Engineer: The target is an N-acetyltransferase domain-containing protein, possibly just one domain of it, and the binder is a 70-residue minibinder.

Target sequence: MTIRPYRPADRDRLRQICRETAAKPFQRTGRTLEAVTLIYNDYFTAYEPDHIFVLADESDRAVGYILCAADYRGFVHRYRTTYLRRVLRTAPDQAAGLLGYLWCLGKIKNRPVHFHLDILPPYQRQGWGTRLMDTLCRHLRERGVDYLSCCGVSRDSAGYKMYRKYGFTESYDYGHNTVSLSLRL

Starting binder: MDIFEELKILLERGREDQEENPDDIDSELFEDLLDIFARILEYFDEYADDDDDDDGDIFYLLIKLSNSFF

Computed backbone of the complex, before any changes:
């Protein structure tokens, strides 16, 4: 198992990890999973691949990732134009989720550099999430980024527990037991 | 009409159109969806910096709408 920078050849595999980690509690299938991939994955591989790190198995296949959007203005522009249209053509009801994402991010635009971290179930809870986070944080510090955030996180989620233990603190309260977290880098 | 109620109506039309026309979205419906989304995004720009008591309700509504149309 190794952590390495993203390569374009990983794109389809990262999309698959996104789909597999998003599927089960809401029985997401077909078009809905494609829309989730558009909302939470495809921007990052297309426009900010330099901020992606991959957990690779012994065959050099991705089994997890951390990805980051460091260009808030570019992110919002692409989501309001390219990705809104693609989501509407794919699964119109999922476009409300895209709006929710933009709303969440808009509330923390003073610290808008944010990440998503997904690992396939067989590789979870083995310290790889922490190592992916360490790698991203080191990379961002070297680039002079002051804060790393995540938004729309339920206080009851495993992600929340991991991020609090890592050193993240709450930075915005959306209500309904849902917050943004931030980490000083 | 509340802009979020208009959104709910248009998303229901979107779901119905997708069931009837799974390969294509109706062109007029697509433009209506683009228009309502542009208006909502303009609303976000006007009120994004304002910490009023509706912020959590807007976020929760949007998440519920994306899940309610499965």
């Amino acid at each position: 198992m190794t952590i390495r920078p993203y390569r374009p050849a990983d794109r389809d595999r990262l999309r698959q990890i996104c789909r597999e980690t998003a599927a089960k509690p809401f029985q997401r299938t077909g078009r809905t999973l494609e829309a989730v991939t558009l909302i939470y994955n495809d921007y990052f591989t297309a426009y900010e691949p330099d901020h992606i790190f991959v957990l690779a198995d012994e065959s050099d296949r991705a089994v997890g990732y951390i990805l980051c959007a460091a260009d808030y203005r570019g992110f919002v522009h692409r989501y309001r134009t390219t990705y809104l249209r693609r989501v509407l053509r794919t699964a119109p009801d999922q476009a409300a989720g895209l709006l929710g994402y933009l709303w969440c991010l808009g509330k923390i635009k003073n610290r808008p550099v944010h990440f998503h971290l997904d690992i396939l179930p067989p590789y979870q809870r083995q310290g790889w999430g922490t190592r992916l986070m360490d790698t991203l944080c080191r990379h961002l510090r070297e680039r002079g980024v002051d804060y790393l955030s995540c938004c729309g996180v339920s206080r009851d989620s495993a992600g929340y527990k991991m991020y609090r233990k890592y050193g993240f603190t709450e930075s915005y309260d959306y209500g309904h037991n849902t917050v943004s977290l931030s980490l000083r880098l | 009409m509340d802009i979020f109620e208009e959104l709910k109506i248009l998303l229901e039309r979107g779901r119905e159109d997708q069931e009837e026309n799974p390969d294509d979205i109706d062109s007029e419906l697509f433009e209506d969806l683009l228009d309502i989304f542009a208006r909502i995004l303009e609303y976000f720009d006007e009120y994004a910096d304002d910490d009023d008591d509706d912020d959590g309700d807007i976020f929760y509504l949007l998440i519920k709408l994306s899940n309610s149309f499965f």

What is the site like?

Analyst: It is mostly helical, with the target's hydrophobic Leu88, Leu99 and Trp103 flanked by basic residues such as Arg80 and Lys107. The binder's second and third helices make most of the starting contacts. Every structure and outcome here is computed rather than measured. Each mutant is built on and compared with the reference, the best design so far.

Engineer: Do G14A and A48I improve or worsen binding?

Analyst: They are predicted to improve it, and this mutant becomes the reference. In a binder loop, Ile48 keeps alanine's backbone hydrogen bond to target Lys107 and adds packing against Trp103, Gly106 and Lys107. In the first helix, Ala14 rests on target Pro92, which glycine only grazes. Either edit could help by burying more nonpolar surface.

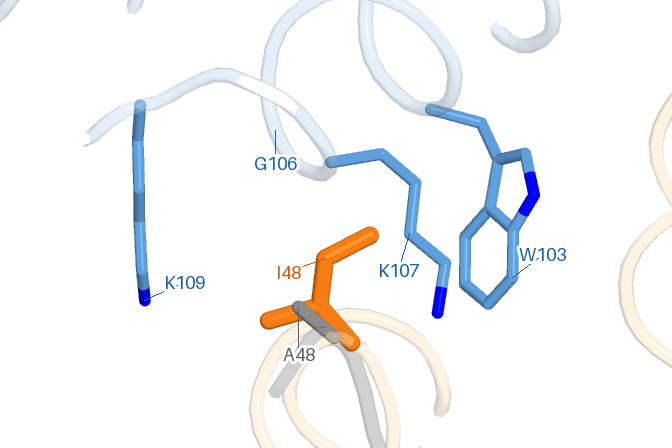
A48I beside target Trp103, Gly106 and Lys107, with the old side chain gray, the new one orange and target residues blue. The close-ups each come from a single predicted structure, whose polar contacts are dashed; the description keeps to bonds found in a majority of the models.

Engineer: Suppose someone swaps in R15K and F44M. Is that an upgrade?

Analyst: Yes, a predicted upgrade, and both edits carry forward. Binder position 15 has no steady contact either way, and second-helix Met44 meets target Leu99 and Trp103 just as phenylalanine does. Flexible methionine may fit more easily, but the contacts don't explain the gain.

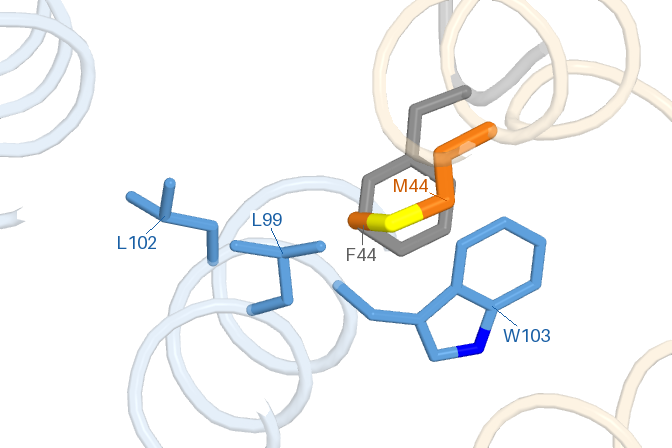
F44M near target Leu99, Leu102 and Trp103.

Engineer: What is the expected effect of L33M and L65Y?

Analyst: They are expected to diminish binding, so the reference stays. Binder Met33 keeps leucine's contacts with target Leu88 and Pro92. In the third helix, Tyr65 engages target Asp93 and Gln94, where leucine only brushes the surface. However, binder Gln18 loses its hold on target Arg31 and Thr90, which may outweigh that.

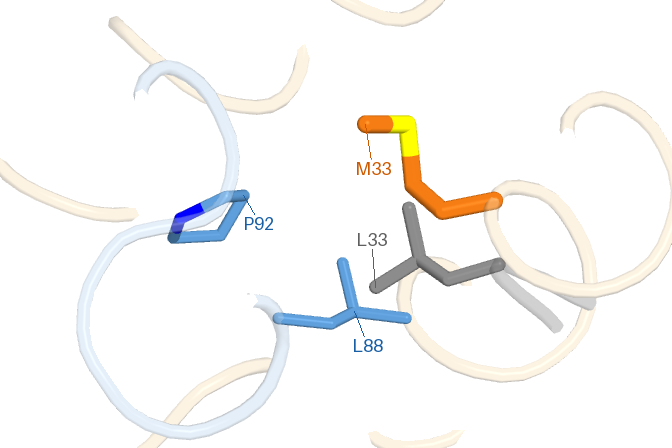
L33M beside target Leu88 and Pro92.

Engineer: Should L41E with L65K be avoided?

Analyst: Yes, modelled binding drops. Binder Glu41 still lies against target Arg80 and Leu99, but it forms no salt bridge and puts a charge beside a hydrophobic side chain, which is probably costly. Binder Lys65 lacks even leucine's faint contacts.

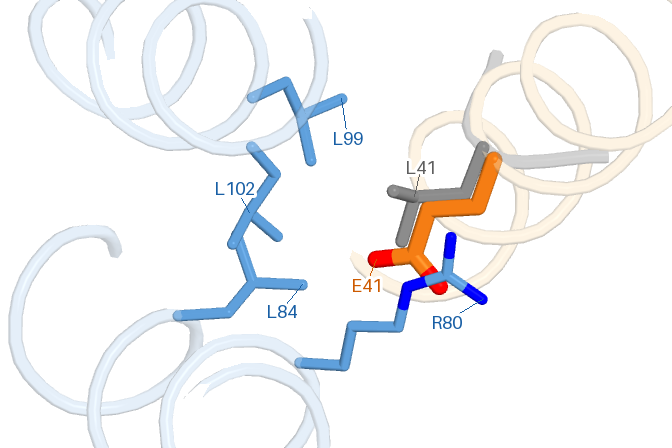
L41E among target Arg80, Leu84, Leu99 and Leu102.

Engineer: Is I48L with F59D an upgrade?

Analyst: No, a predicted downgrade. Binder Leu48 packs like isoleucine but loses the backbone hydrogen bond to target Lys107. In the third helix, Phe59 spans target Trp103, Cys104, Tyr174 and Thr178, whereas aspartate reaches only Trp103. Its new hydrogen bond there seems poor compensation for the ring.

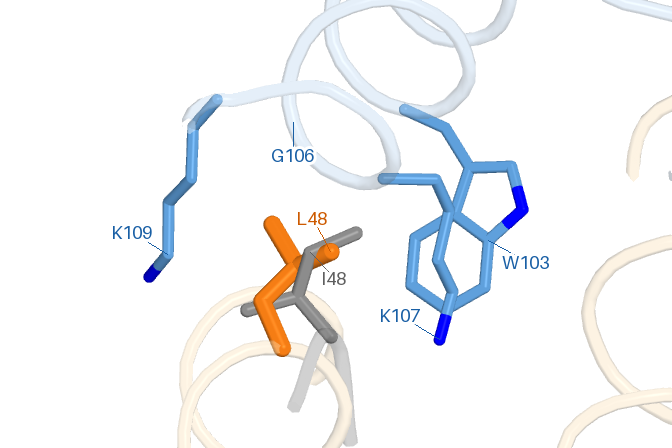
I48L beside target Trp103, Gly106 and Lys107.

Engineer: Can you tell me whether L11I, I40V, Y60G and F70D improve or worsen binding?

Analyst: They improve predicted binding, giving a new reference. Binder Ile11 keeps leucine's contacts with target Pro92 and Asp93. The other edits shed contact: Val40 and Gly60 scarcely reach target Leu99 and His176, respectively, and terminal Asp70 gives up phenylalanine's packing around target Tyr101. Meanwhile, binder Asp57 and Phe59 gain packing on target His176, and binder Lys15 on target Asp93. That resettling may help, but no single edit can take the credit.

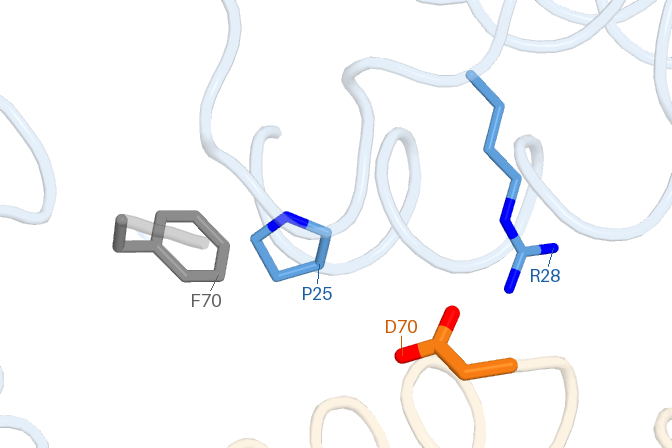
F70D with target Pro25 and Arg28, the old binder overlaid on the new pose.

Engineer: Suppose M44F and I63Y go in. Is that a step up?

Analyst: No, a computed step down. Binder Phe44 touches the same target residues as methionine, while Tyr63 loses isoleucine's contact with target His176. Binder Asp55, Phe59 and Leu62 also come off target Trp103, suggesting that packing around this tryptophan suffers.

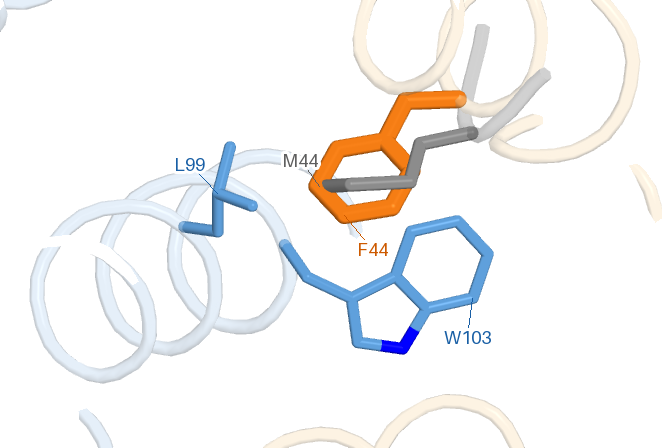
M44F against target Leu99 and Trp103.

Engineer: In short, what should I expect from F59Y, L62D, L65R and F69L?

Analyst: Weaker predicted binding. The pose shifts, taking binder Arg65 and Leu69 away from target Ala96 and Asp93 to other surfaces. Binder Tyr59 merely skims target His176, and Asp62 abandons leucine's packing on target Leu99 and Trp103. The third helix appears to lose its hydrophobic anchors.

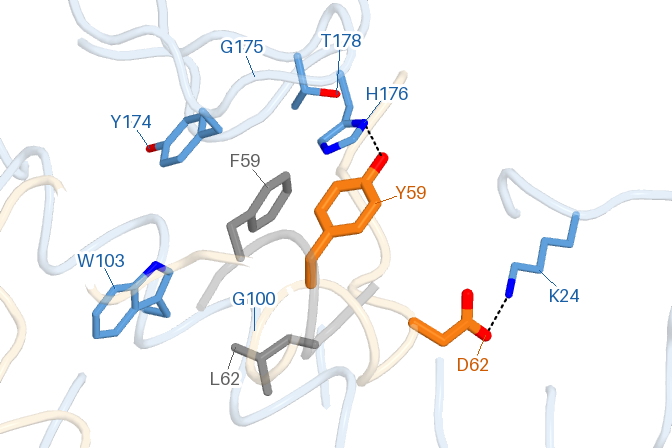
F59Y and L62D with target Gly100, Trp103, Tyr174 and His176.

Engineer: Should I avoid combining I25Y, D50A, L62F and L65F?

Analyst: Yes, predicted binding drops sharply. In the reference, loop residues Ile25 and Asp50 hardly meet the target, while Leu62 and Leu65 cover target Leu99, Trp103 and Ala96. Larger rings might crowd that surface, but the mutant cannot be placed reliably, so there are no new contacts to explain the result.

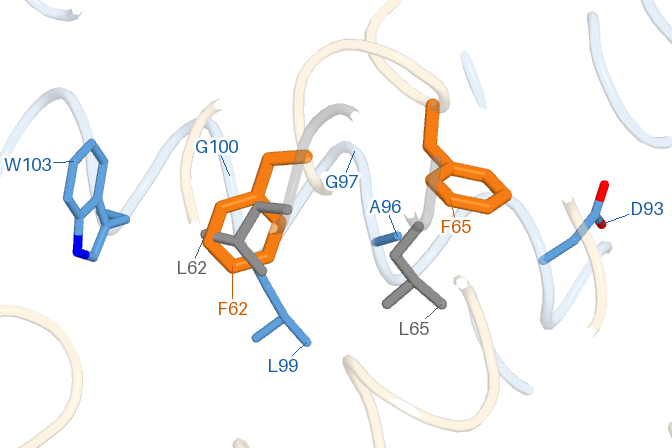
L62F and L65F with target Ala96, Leu99 and Trp103.

Engineer: Is Q18D with D57S an upgrade?

Analyst: No, a modelled downgrade. Binder Gln18 lies against target Arg31 and hydrogen-bonds to the backbone of Arg89 and Thr90. The shorter aspartate trades this for a salt bridge with Arg31. In the binder's loop, Ser57 loses aspartate's hydrogen bond and packing with target His176. Either loss could matter.

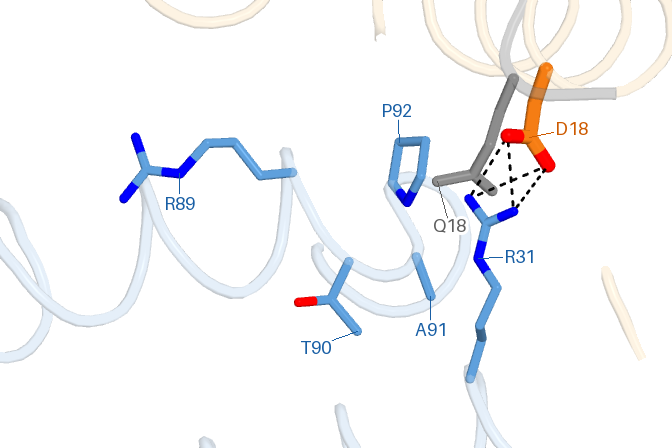
Q18D near target Arg31, Arg89 and Thr90.

Engineer: Do I25L, F30L, F59Y and L62F improve or worsen binding?

Analyst: They worsen it in the prediction, though the contacts don't show why. Binder position 25 stays marginal, Leu30 exchanges target Arg85 for Leu88, and Tyr59 keeps all of phenylalanine's partners. Binder Phe62 even adds target Gly100. Touching more residues need not mean fitting better.

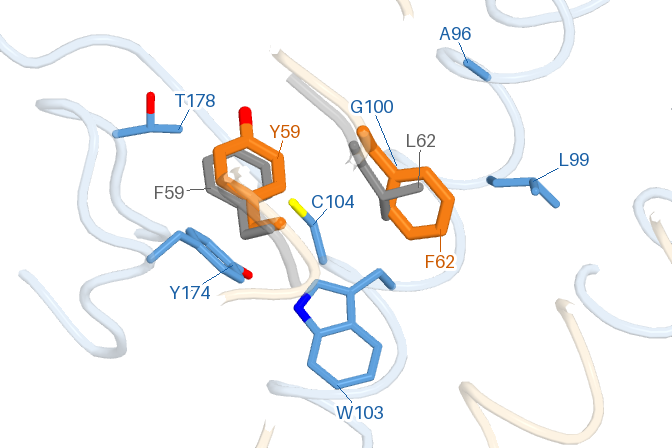
F59Y and L62F with target Leu99, Trp103, Cys104 and Tyr174.

Engineer: Suppose someone swaps in L7F and L62Y. Does binding benefit?

Analyst: No, it is expected to suffer. Binder Phe7 reaches target Ala96 and Leu99, where leucine makes little contact, and Tyr62 adds target Gly100. But binder Leu65 loses target Ala96, so the rings may be displacing a neighbour.

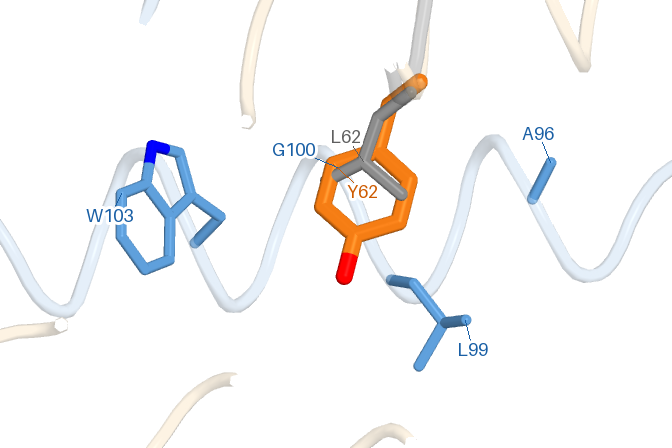
L62Y beside target Leu99, Gly100 and Trp103.

Engineer: What is the expected effect of D52G and D55S?

Analyst: Essentially none is expected, and the reference stays. Binder position 52 has no lasting contact either way, while Ser55 loses aspartate's packing on target Trp103. That loop contact seems dispensable.

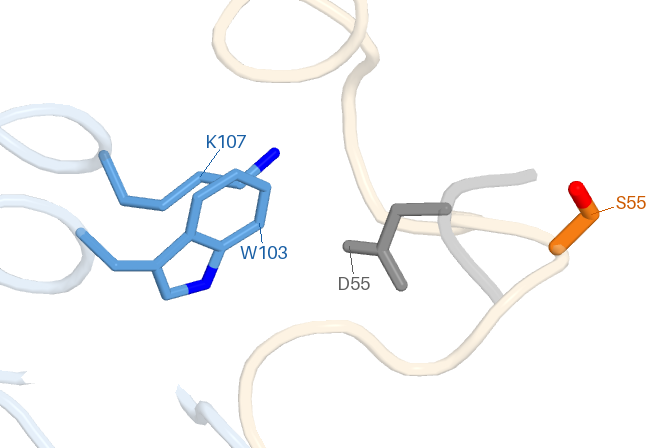
D55S near target Trp103 and Lys107.

Engineer: Should I11V with Q18Y be avoided?

Analyst: Not necessarily; it is predicted to be neutral, though it isn't carried forward. Binder Val11 still meets target Pro92 and Asp93. Tyr18 replaces glutamine's contacts with a hydrogen bond to the backbone of target Leu88 and packing on Arg89 and Pro92, plausibly an even trade.

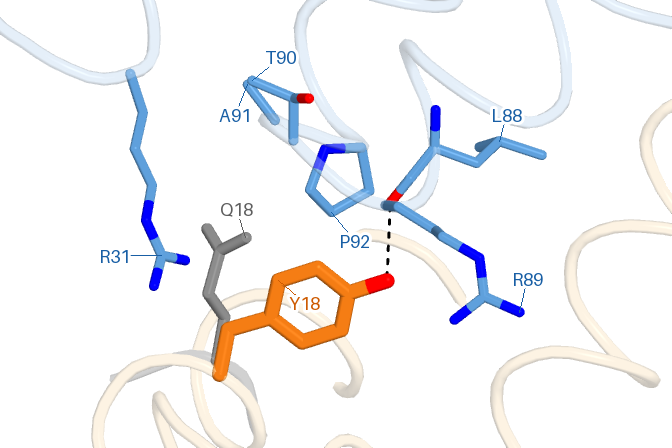
Q18Y among target Arg31, Leu88, Arg89 and Pro92.

Engineer: Is M44I with F69P an upgrade?

Analyst: No, more of a computed sidegrade, so the reference holds. Binder Ile44 covers target Leu99 and Trp103 as methionine does. Pro69 loses phenylalanine's contact with target Asp93, but binder Lys15 gains a salt bridge there, which may compensate.

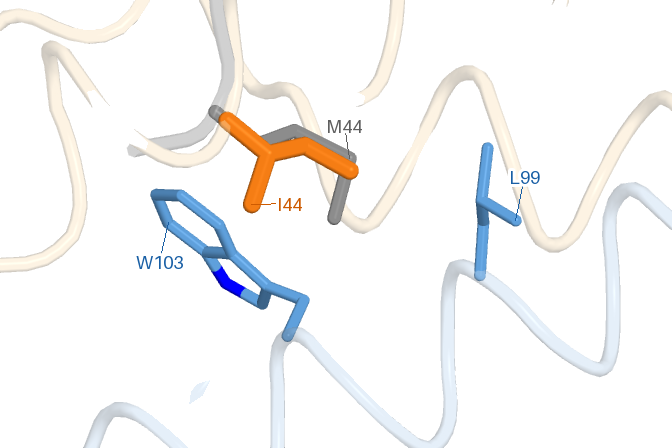
M44I against target Leu99 and Trp103.

Engineer: Can you tell me whether D45E and L62I improve or worsen binding?

Analyst: Neither; the prediction looks neutral, and the edits are not kept. Binder Glu45 preserves the salt bridge with target Arg80, while Ile62 retains target Leu99 and Trp103 and adds Gly100. Both edits conserve the chemistry, which probably explains the tie.

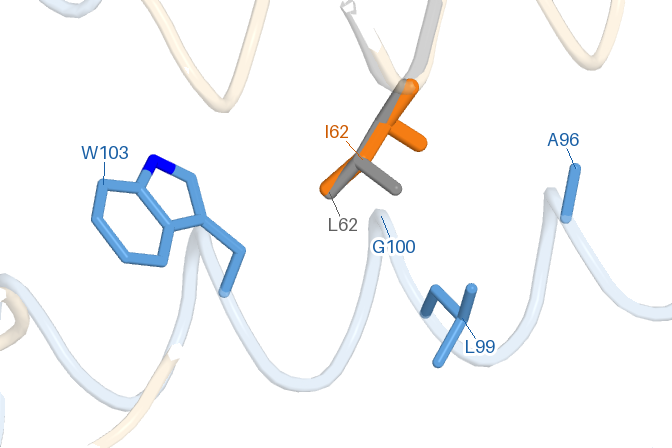
L62I beside target Leu99, Gly100 and Trp103.

Engineer: Which design comes out best overall?

Analyst: The one carrying L11I, G14A, R15K, I40V, F44M, A48I, Y60G and F70D. It is predicted to bind far better than the start, with a confidently modelled interface.

Final binder: MDIFEELKILIERAKEDQEENPDDIDSELFEDLLDIFARVLEYMDEYIDDDDDDDGDIFGLLIKLSNSFD

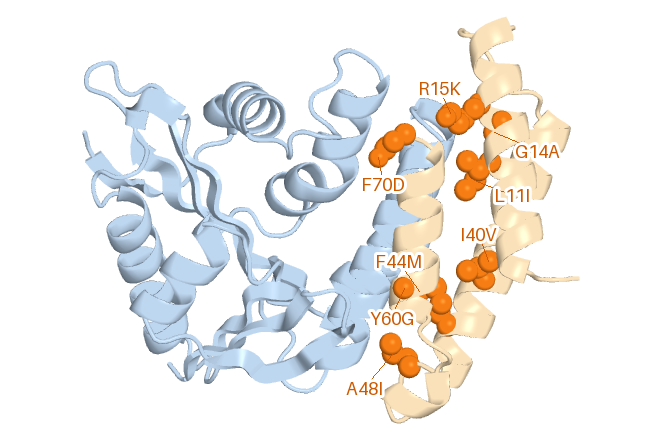
The final complex, with the target pale blue, the binder pale orange and side chains that differ from the start as orange spheres.

Engineer: What does this target want from a binder?

Analyst: The edits all come in groups, so preferences at single positions are inferences. The predictions favor a hydrophobic face, with binder Phe37 and Leu41 on target Leu99, and binder Met44, Ile48, Ile58, Phe59 and Leu62 around target Trp103. They favor aliphatic side chains at binder positions 44, 48 and 62, phenylalanine at 59, leucine at 65, and modest nonpolar residues at 11 and 14 against target Pro92.

Around that face, the favored designs have an acid at binder position 45 for target Arg80, Asp49 for target Lys109, Asp57 near target His176, and a side chain at 18 that hydrogen-bonds to the target's backbone. The predictions disfavor mutants with charges at binder positions 41, 59, 62 or 65, tyrosine at 59, or aromatic rings at 62, 63 or 65, even when the extra bulk adds contacts.